# Substitutions in a nanobody against a Myxococcales J domain-containing protein

The site on this J domain-containing protein from a Myxococcales bacterium poses a problem of mixed chemistry. Its helices set aliphatic and aromatic side chains among arginines, while a nearby loop offers polar groups and backbone. A binder has to cover the greasy parts without stranding the charged and polar ones away from water.

Target sequence: MSADWRTAVLRVAQRLDQLNYFQLLNLKQDASGTEIRGGFRRLAQHYHPDRLGGMDDPELHQAVSAIYRRITEAYSTLRNPITKAAYIEGLEGGELRLDTGKVRSRSLARKKAEEPGKTEAGKRHYQAALAALEKGDLRAAKSEIRSALLFERDEPGFQALLKRIESG

Starting nanobody (VHH), 119 residues: QVKLEESGGGLVQAGRSLRLSCAASEHALSINDMGWFRQAPGKERESVAVITLDGDSTSYADSVKGRFTISRDNAKKTLYLQMNSLKPEDTAVYYCAAINIMRPEVDSWGQGTQVTVSS

Backbone model:
Amino acid sequence: MSADWRTAVLRVAQRLDQLNYFQLLNLKQDASGTEIRGGFRRLAQHYHPDRLGGMDDPELHQAVSAIYRRITEAYSTLRNPITKAAYIEGLEGGELRLDTGKVRSRSLARKKAEEPGKTEAGKRHYQAALAALEKGDLRAAKSEIRSALLFERDEPGFQALLKRIESG
Amino acid sequence: QVKLEESGGGLVQAGRSLRLSCAASEHALSINDMGWFRQAPGKERESVAVITLDGDSTSYADSVKGRFTISRDNAKKTLYLQMNSLKPEDTAVYYCAAINIMRPEVDSWGQGTQVTVSS
């Protein structure tokens, strides 16, 4: 790795706040999910913090870390349809980064208003299934949604979530 | 796919001006920084000028600063290099380049256009 690489990395780091998430992944806004994943993987390999090892260069370490965090933020937002849609809406208003606090507050309010189920027990298990799914714990998510269905067997929202968990 | 095609090169007397053009695809201009590079006989290719994706920032090699101006026109899908006060040492093949923003390396080169500056 040449001295030119160090200069390039520092320049990229200086520019992170001037790029939207699609630009950070070297993508157009109409990029597919496959292209979003590929763009992230190429950059994550290039900027993986472990590649610096024990190098005594704090400025370079900070730059690589900042880049890695920002491309991860971009990918996390763009891979999720809900946060991607919120991000694009904010981008139209000139916001280059997603405000996760506002999105989380709106998402929680929308979920509560649109929550499937008629019983408190069914709703509780449905919410537990969603929480498990967000953590990537498919076994727990499946267990919780099946519990929700014990209270409301014919609830379409519960059945749809079970199908989603079983397909994925 | 990035296609870049330079034009505007030729033979010119020292002190005169030339304007180079690079026809680029909409895709190239939408995701890349753009630049001009040059290669003189027996020398390595060097960066001459770079313009950022949004057009707000430019940079230049010290040897051309104040004499050369890079610009882009996304509507016409064209990158320009205005070269004023040309010197014999500016003699080179000039290349248009699409530069990856996040891995700063040239993704695509044009075929090049010769600029020859006579004394």

All structures and binding effects described here come from computation, not experiment. Residues are numbered sequentially along each chain, not by an antibody scheme. Each step modifies the current lead, initially the starting nanobody, and is compared with it.

## Step 1: M102F+R103Y

In the binder's CDR3, M102 rests against target V12, L24 and L43, and its backbone hydrogen-bonds to target Y47. R103 lies on target L43 and H46. Making both aromatic is predicted to be very damaging, and the pair is dropped. No reliable complex emerges. Two rigid rings may fit poorly where flexible chains sat, though either could be responsible.

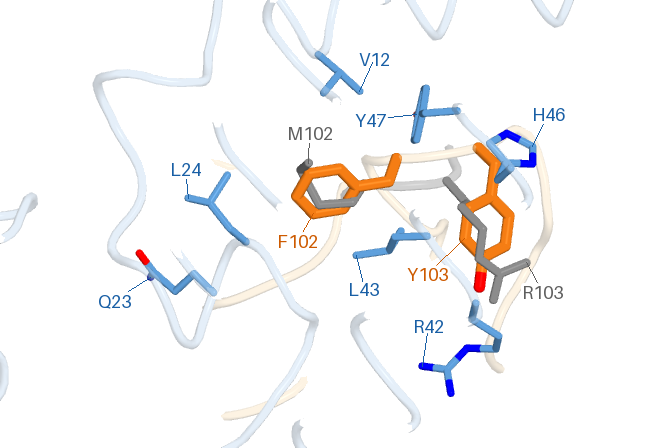
M102F+R103Y near target V12, L24, L43, H46 and Y47, with old side chains gray, new ones orange and target residues blue. Throughout, dashed lines are the polar contacts of just the one model drawn; some don't hold up in repeat predictions, and the text doesn't count them.

## Step 2: H27P+D107K

H27 in CDR1 leans on target K28, and D107 in CDR3 grazes target N26. The variant ranks about level with the current lead and is not kept. P27 still meets K28, while K107 and binder N32 gain hydrogen bonds to N26, and binder M102 reaches target L16. Neither the histidine ring nor the acid seems essential.

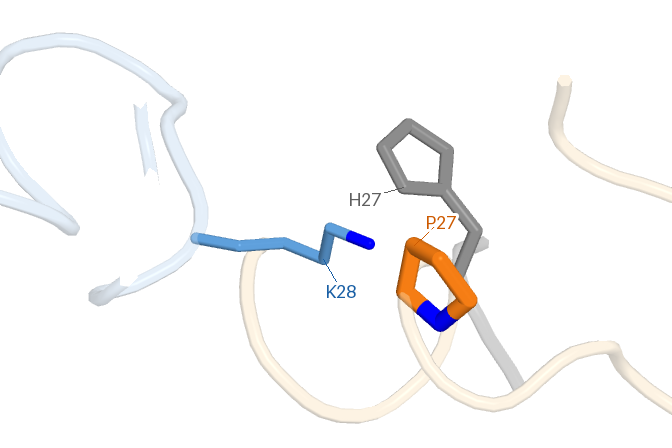
H27P beside target K28.

## Step 3: P104E

P104 in CDR3 sits against target A8 and V12. Glutamate here is predicted to be helpful, and this variant becomes the current lead. E104 keeps both contacts and adds a salt bridge to target R11. The N32 and M102 contacts from step 2 also appear, but they brought no net gain there, so the charge pair is the likelier explanation.

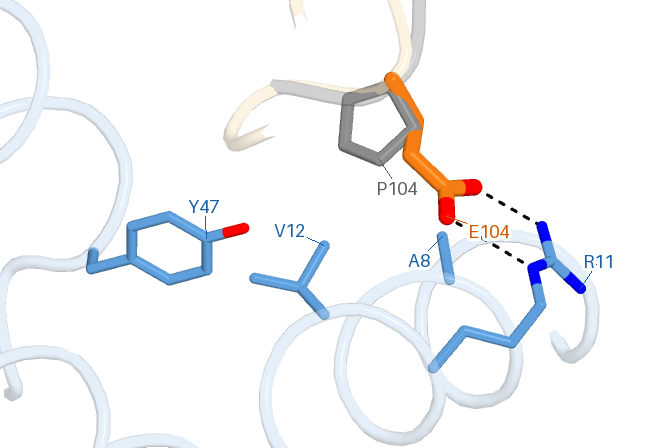
P104E with target A8, R11, V12 and Y47.

## Step 4: S30Y+I31V+I101W

In CDR1, S30 brushes target Q23, while I31 touches target N26 and binds it through a backbone hydrogen bond. I101 in CDR3 contacts target L19. The combination ranks far lower and is discarded.

Y30 hydrogen-bonds to target N20, Q23 and Q29, V31 holds N26 and reaches target L27, and W101 spreads over target V12, R15, L19 and L24. Binder D54 gains a salt bridge to R15, but binder M102 and E104 lose target L16 and V12, respectively. The bulky rings may displace CDR3, although the contacts alone do not explain so large a fall.

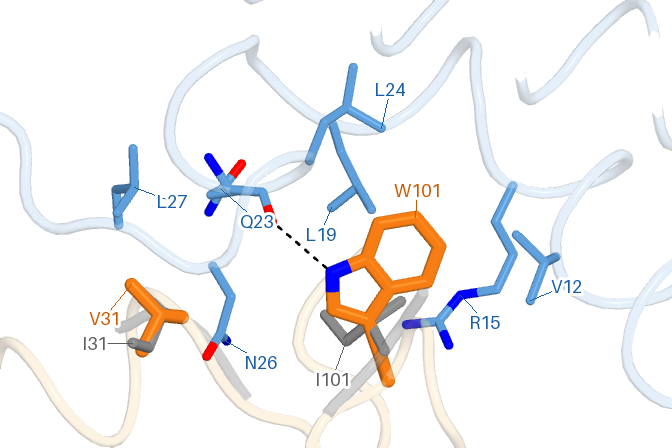
I101W and I31V among target R15, L19, Q23, L24, N26 and L27.

## Step 5: S30Q+N32Y+E105L

Binder S30 and E105 only skim target Q23 and H46, respectively, while binder N32 hydrogen-bonds to target N26. The substitutions are predicted to be tolerated, with no gain, so the current lead stays. Y32 preserves the hydrogen bond, Q30 remains marginal and L105 finds no lasting partner. Positions 30 and 105 appear peripheral.

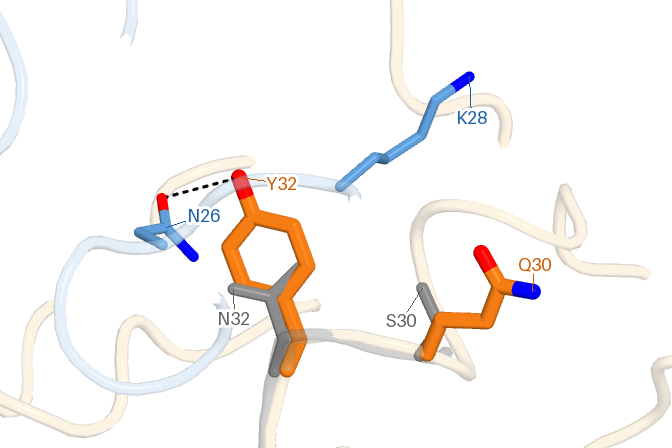
N32Y and S30Q near target N26 and K28.

## Step 6: N32H+I101W+R103T

Binder N32 bonds to target N26, I101 covers target L19, and R103 lies along target L43 and H46. Replacing all three is predicted to be severely harmful, and none is retained. The binder cannot be placed with confidence. Tryptophan at 101 recurs from step 4, which makes it suspect without isolating it.

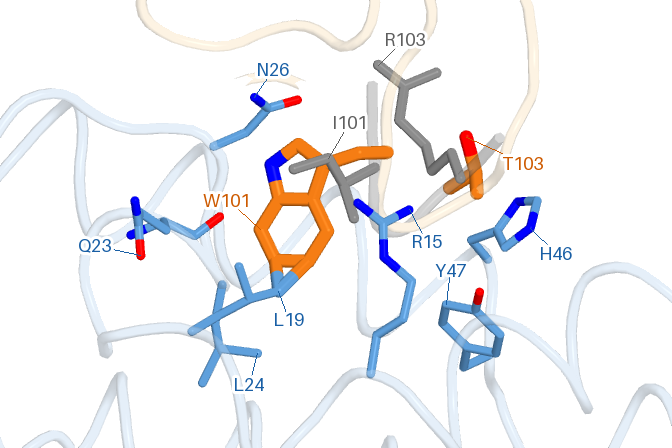
I101W and R103T with target L19, L24, H46 and Y47.

## Step 7: N32L+D33S+L53K

Alongside the bond from binder N32 to target N26, D33 in CDR1 forms a salt bridge with target R15, and L53 in CDR2 contacts target Q23. This variant ranks much worse and is set aside. Its pose is uncertain. Leucine cannot offer a side-chain hydrogen bond, serine cannot form the salt bridge, and lysine may bring positive charge near R15; any of these could contribute.

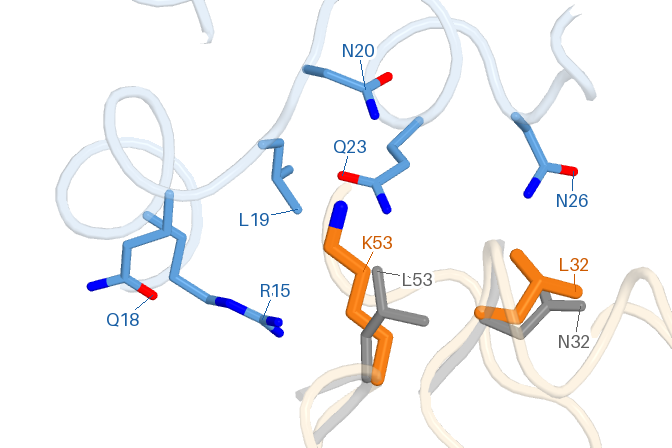
L53K and N32L laid onto the earlier design's pose, near target R15, L19, Q23 and N26.

## Step 8: D33M+N100Y+R103P

Binder D33 pairs with target R15, N100 in CDR3 hydrogen-bonds to target N26, and R103 meets target L43 and H46. The prediction is heavy damage, leaving the current lead in place. No dependable binding mode is found. The acid at 33 is gone again, but proline could also distort CDR3, and tyrosine adds bulk.

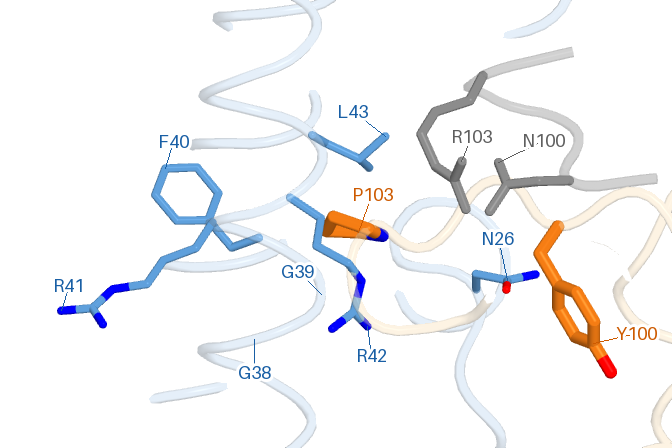
R103P and N100Y superimposed on the earlier design's pose, with target N26, R42 and L43.

## Step 9: L53V+M102L

Binder L53 touches target Q23. M102 contacts target V12, L16, L24 and L43, with its backbone bonded to target Y47. The pair ranks higher and is carried forward.

V53 still meets Q23, and L102 keeps everything except L16. Binder I31 gains target L27, while binder N100 trades its hydrogen bond to target N26 for simple contact. Leucine may fill the hydrophobic patch with less flexibility to lose than methionine, but its share cannot be separated from valine's.

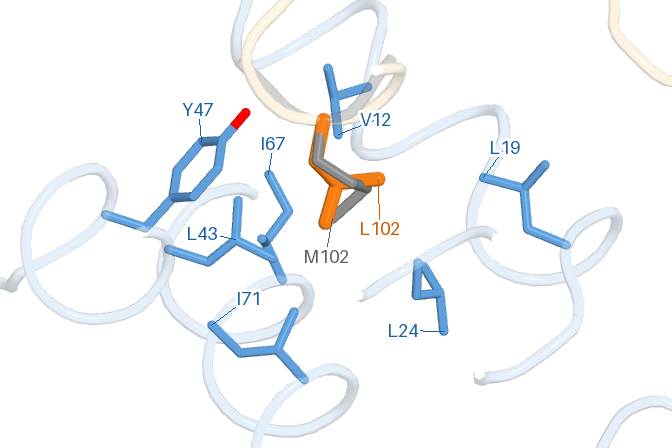
M102L among target V12, L24, L43, Y47, I67 and I71.

## Step 10: T52S+R103L+D107Q

In the current lead, T52 in CDR2 contacts target R15, R103 touches target L43, and D107 hydrogen-bonds to target N26. Together the substitutions are predicted to be advantageous, and all three are adopted. S52 scarcely reaches R15, Q107 keeps the hydrogen bond, and L103 covers both L43 and target H46. Leucine plausibly suits this surface and removes a positive charge near target R42, though the gain belongs to the set.

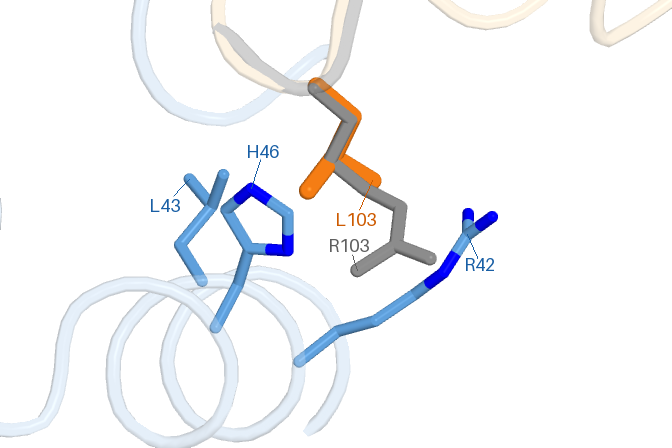
R103L beside target R42, L43 and H46.

## Step 11: V53E

Binder V53 rests on target Q23. With glutamate there, the design ranks far worse, so valine stays. The model gives no trustworthy pose. Although target R15 is nearby, so is the nonpolar target L19, and partly burying a charge may be costly. That would also fit lysine in step 7.

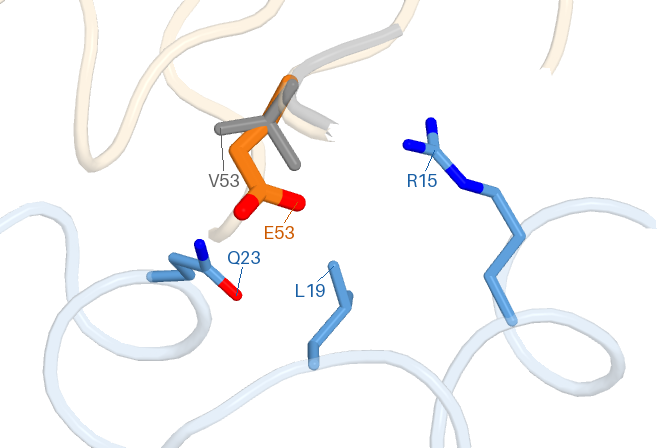
V53E placed on the earlier design's pose, near target R15, L19 and Q23.

## Step 12: L103A

Binder L103 lies across target L43 and H46. Alanine is predicted to be harmful and is not kept. A103 hardly reaches either residue, and a regained contact between binder E104 and target A8 does not compensate. This position seems to need enough nonpolar length to span the surface.

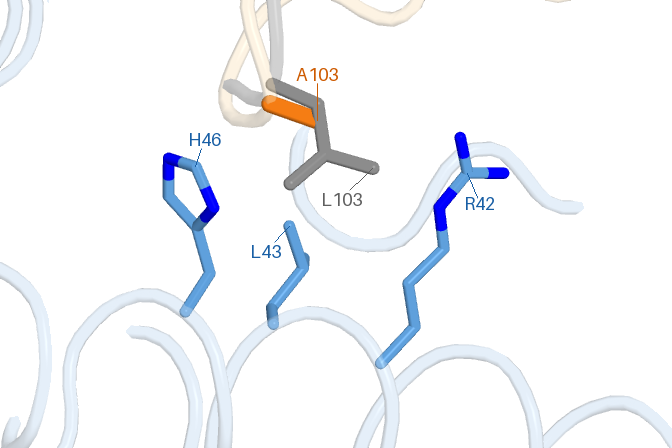
L103A next to target R42, L43 and H46.

## Step 13: I31N

Binder I31 nestles against target Q23, N26 and L27. The asparagine variant ranks lower, so isoleucine remains. N31 makes a backbone hydrogen bond to N26 and bonds to the backbone of L27, but the packing is lost. Nonpolar coverage of this loop appears to be worth more than the added polar contact.

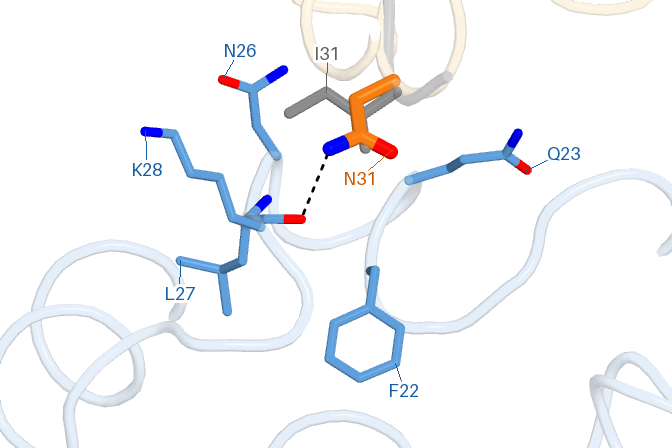
I31N against target Q23, N26, L27 and K28.

## Step 14: D33S+L102N

Binder D33 holds the salt bridge to target R15, and L102 occupies the patch formed by target V12, L24 and L43. A large drop in rank rules the pair out. No credible complex is obtained. Losing the charge pair and putting an amide among hydrocarbons are both plausible causes.

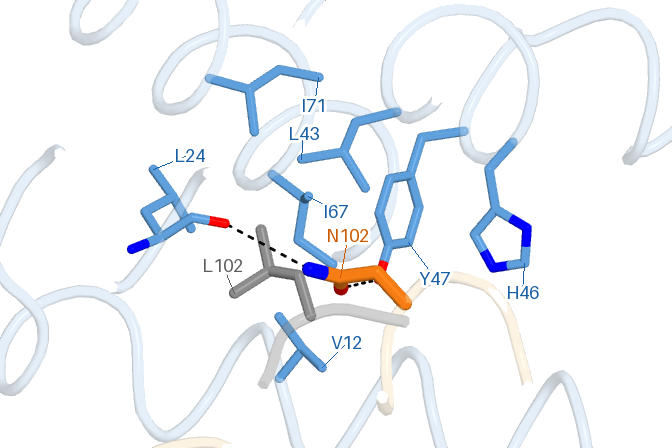
L102N with target V12, L24, L43 and Y47.

## Step 15: I31V+L103N

Binder I31 covers target Q23, N26 and L27, and L103 covers target L43 and H46. These substitutions are predicted to be highly damaging and are not adopted. The pose is unresolved. Both reduce nonpolar surface, consistent with steps 12 and 13, though their individual costs are unknown.

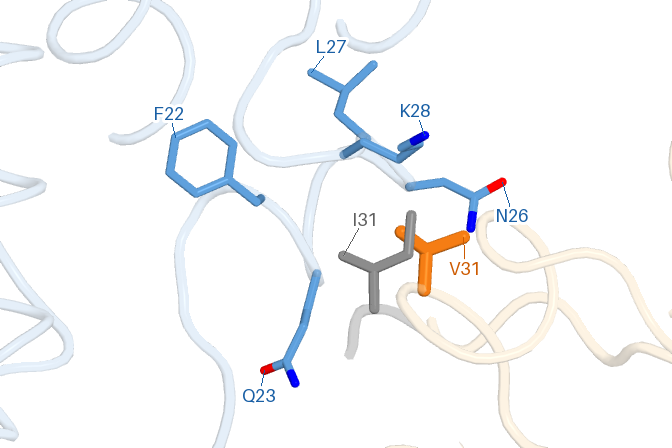
I31V near target Q23, N26 and L27.

## The final design and what this target wants

The best design comes from step 10 and carries T52S+L53V+M102L+R103L+P104E+D107Q. It ranks far higher than the start, with a confidently predicted interface.

Final sequence: QVKLEESGGGLVQAGRSLRLSCAASEHALSINDMGWFRQAPGKERESVAVISVDGDSTSYADSVKGRFTISRDNAKKTLYLQMNSLKPEDTAVYYCAAINILLEEVQSWGQGTQVTVSS

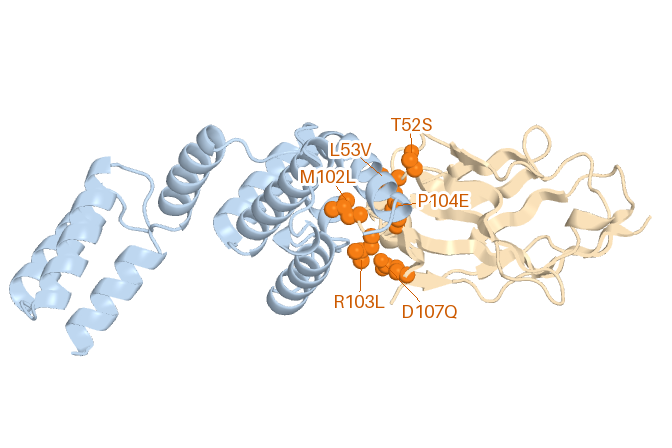
The final complex, with the target pale blue, the binder pale orange and side chains that differ from the start as orange spheres.

The predictions favor an aliphatic core in the binder's CDR3: L102 against target V12, L24 and L43, with its backbone bonded to Y47; L103 across target L43 and H46; and I101 on target L19. Binder I31 and V53 extend the nonpolar coverage to the region from target Q23 to L27.

They also favor acids facing the target's arginines, E104 for R11 and D33 for R15. The first is supported by a single substitution, the second only by combinations. Binder positions 32 and 107 suit side chains that can hydrogen-bond to target N26, while 27, 30 and 105 allow some variation.

The clearest things to avoid in the binder are glutamate at 53, alanine at 103 and asparagine at 31. Large aromatics at 100 through 103, small polar residues at 102 or 103, and loss of the acid at 33 also look unfavorable, though each appears only alongside other substitutions.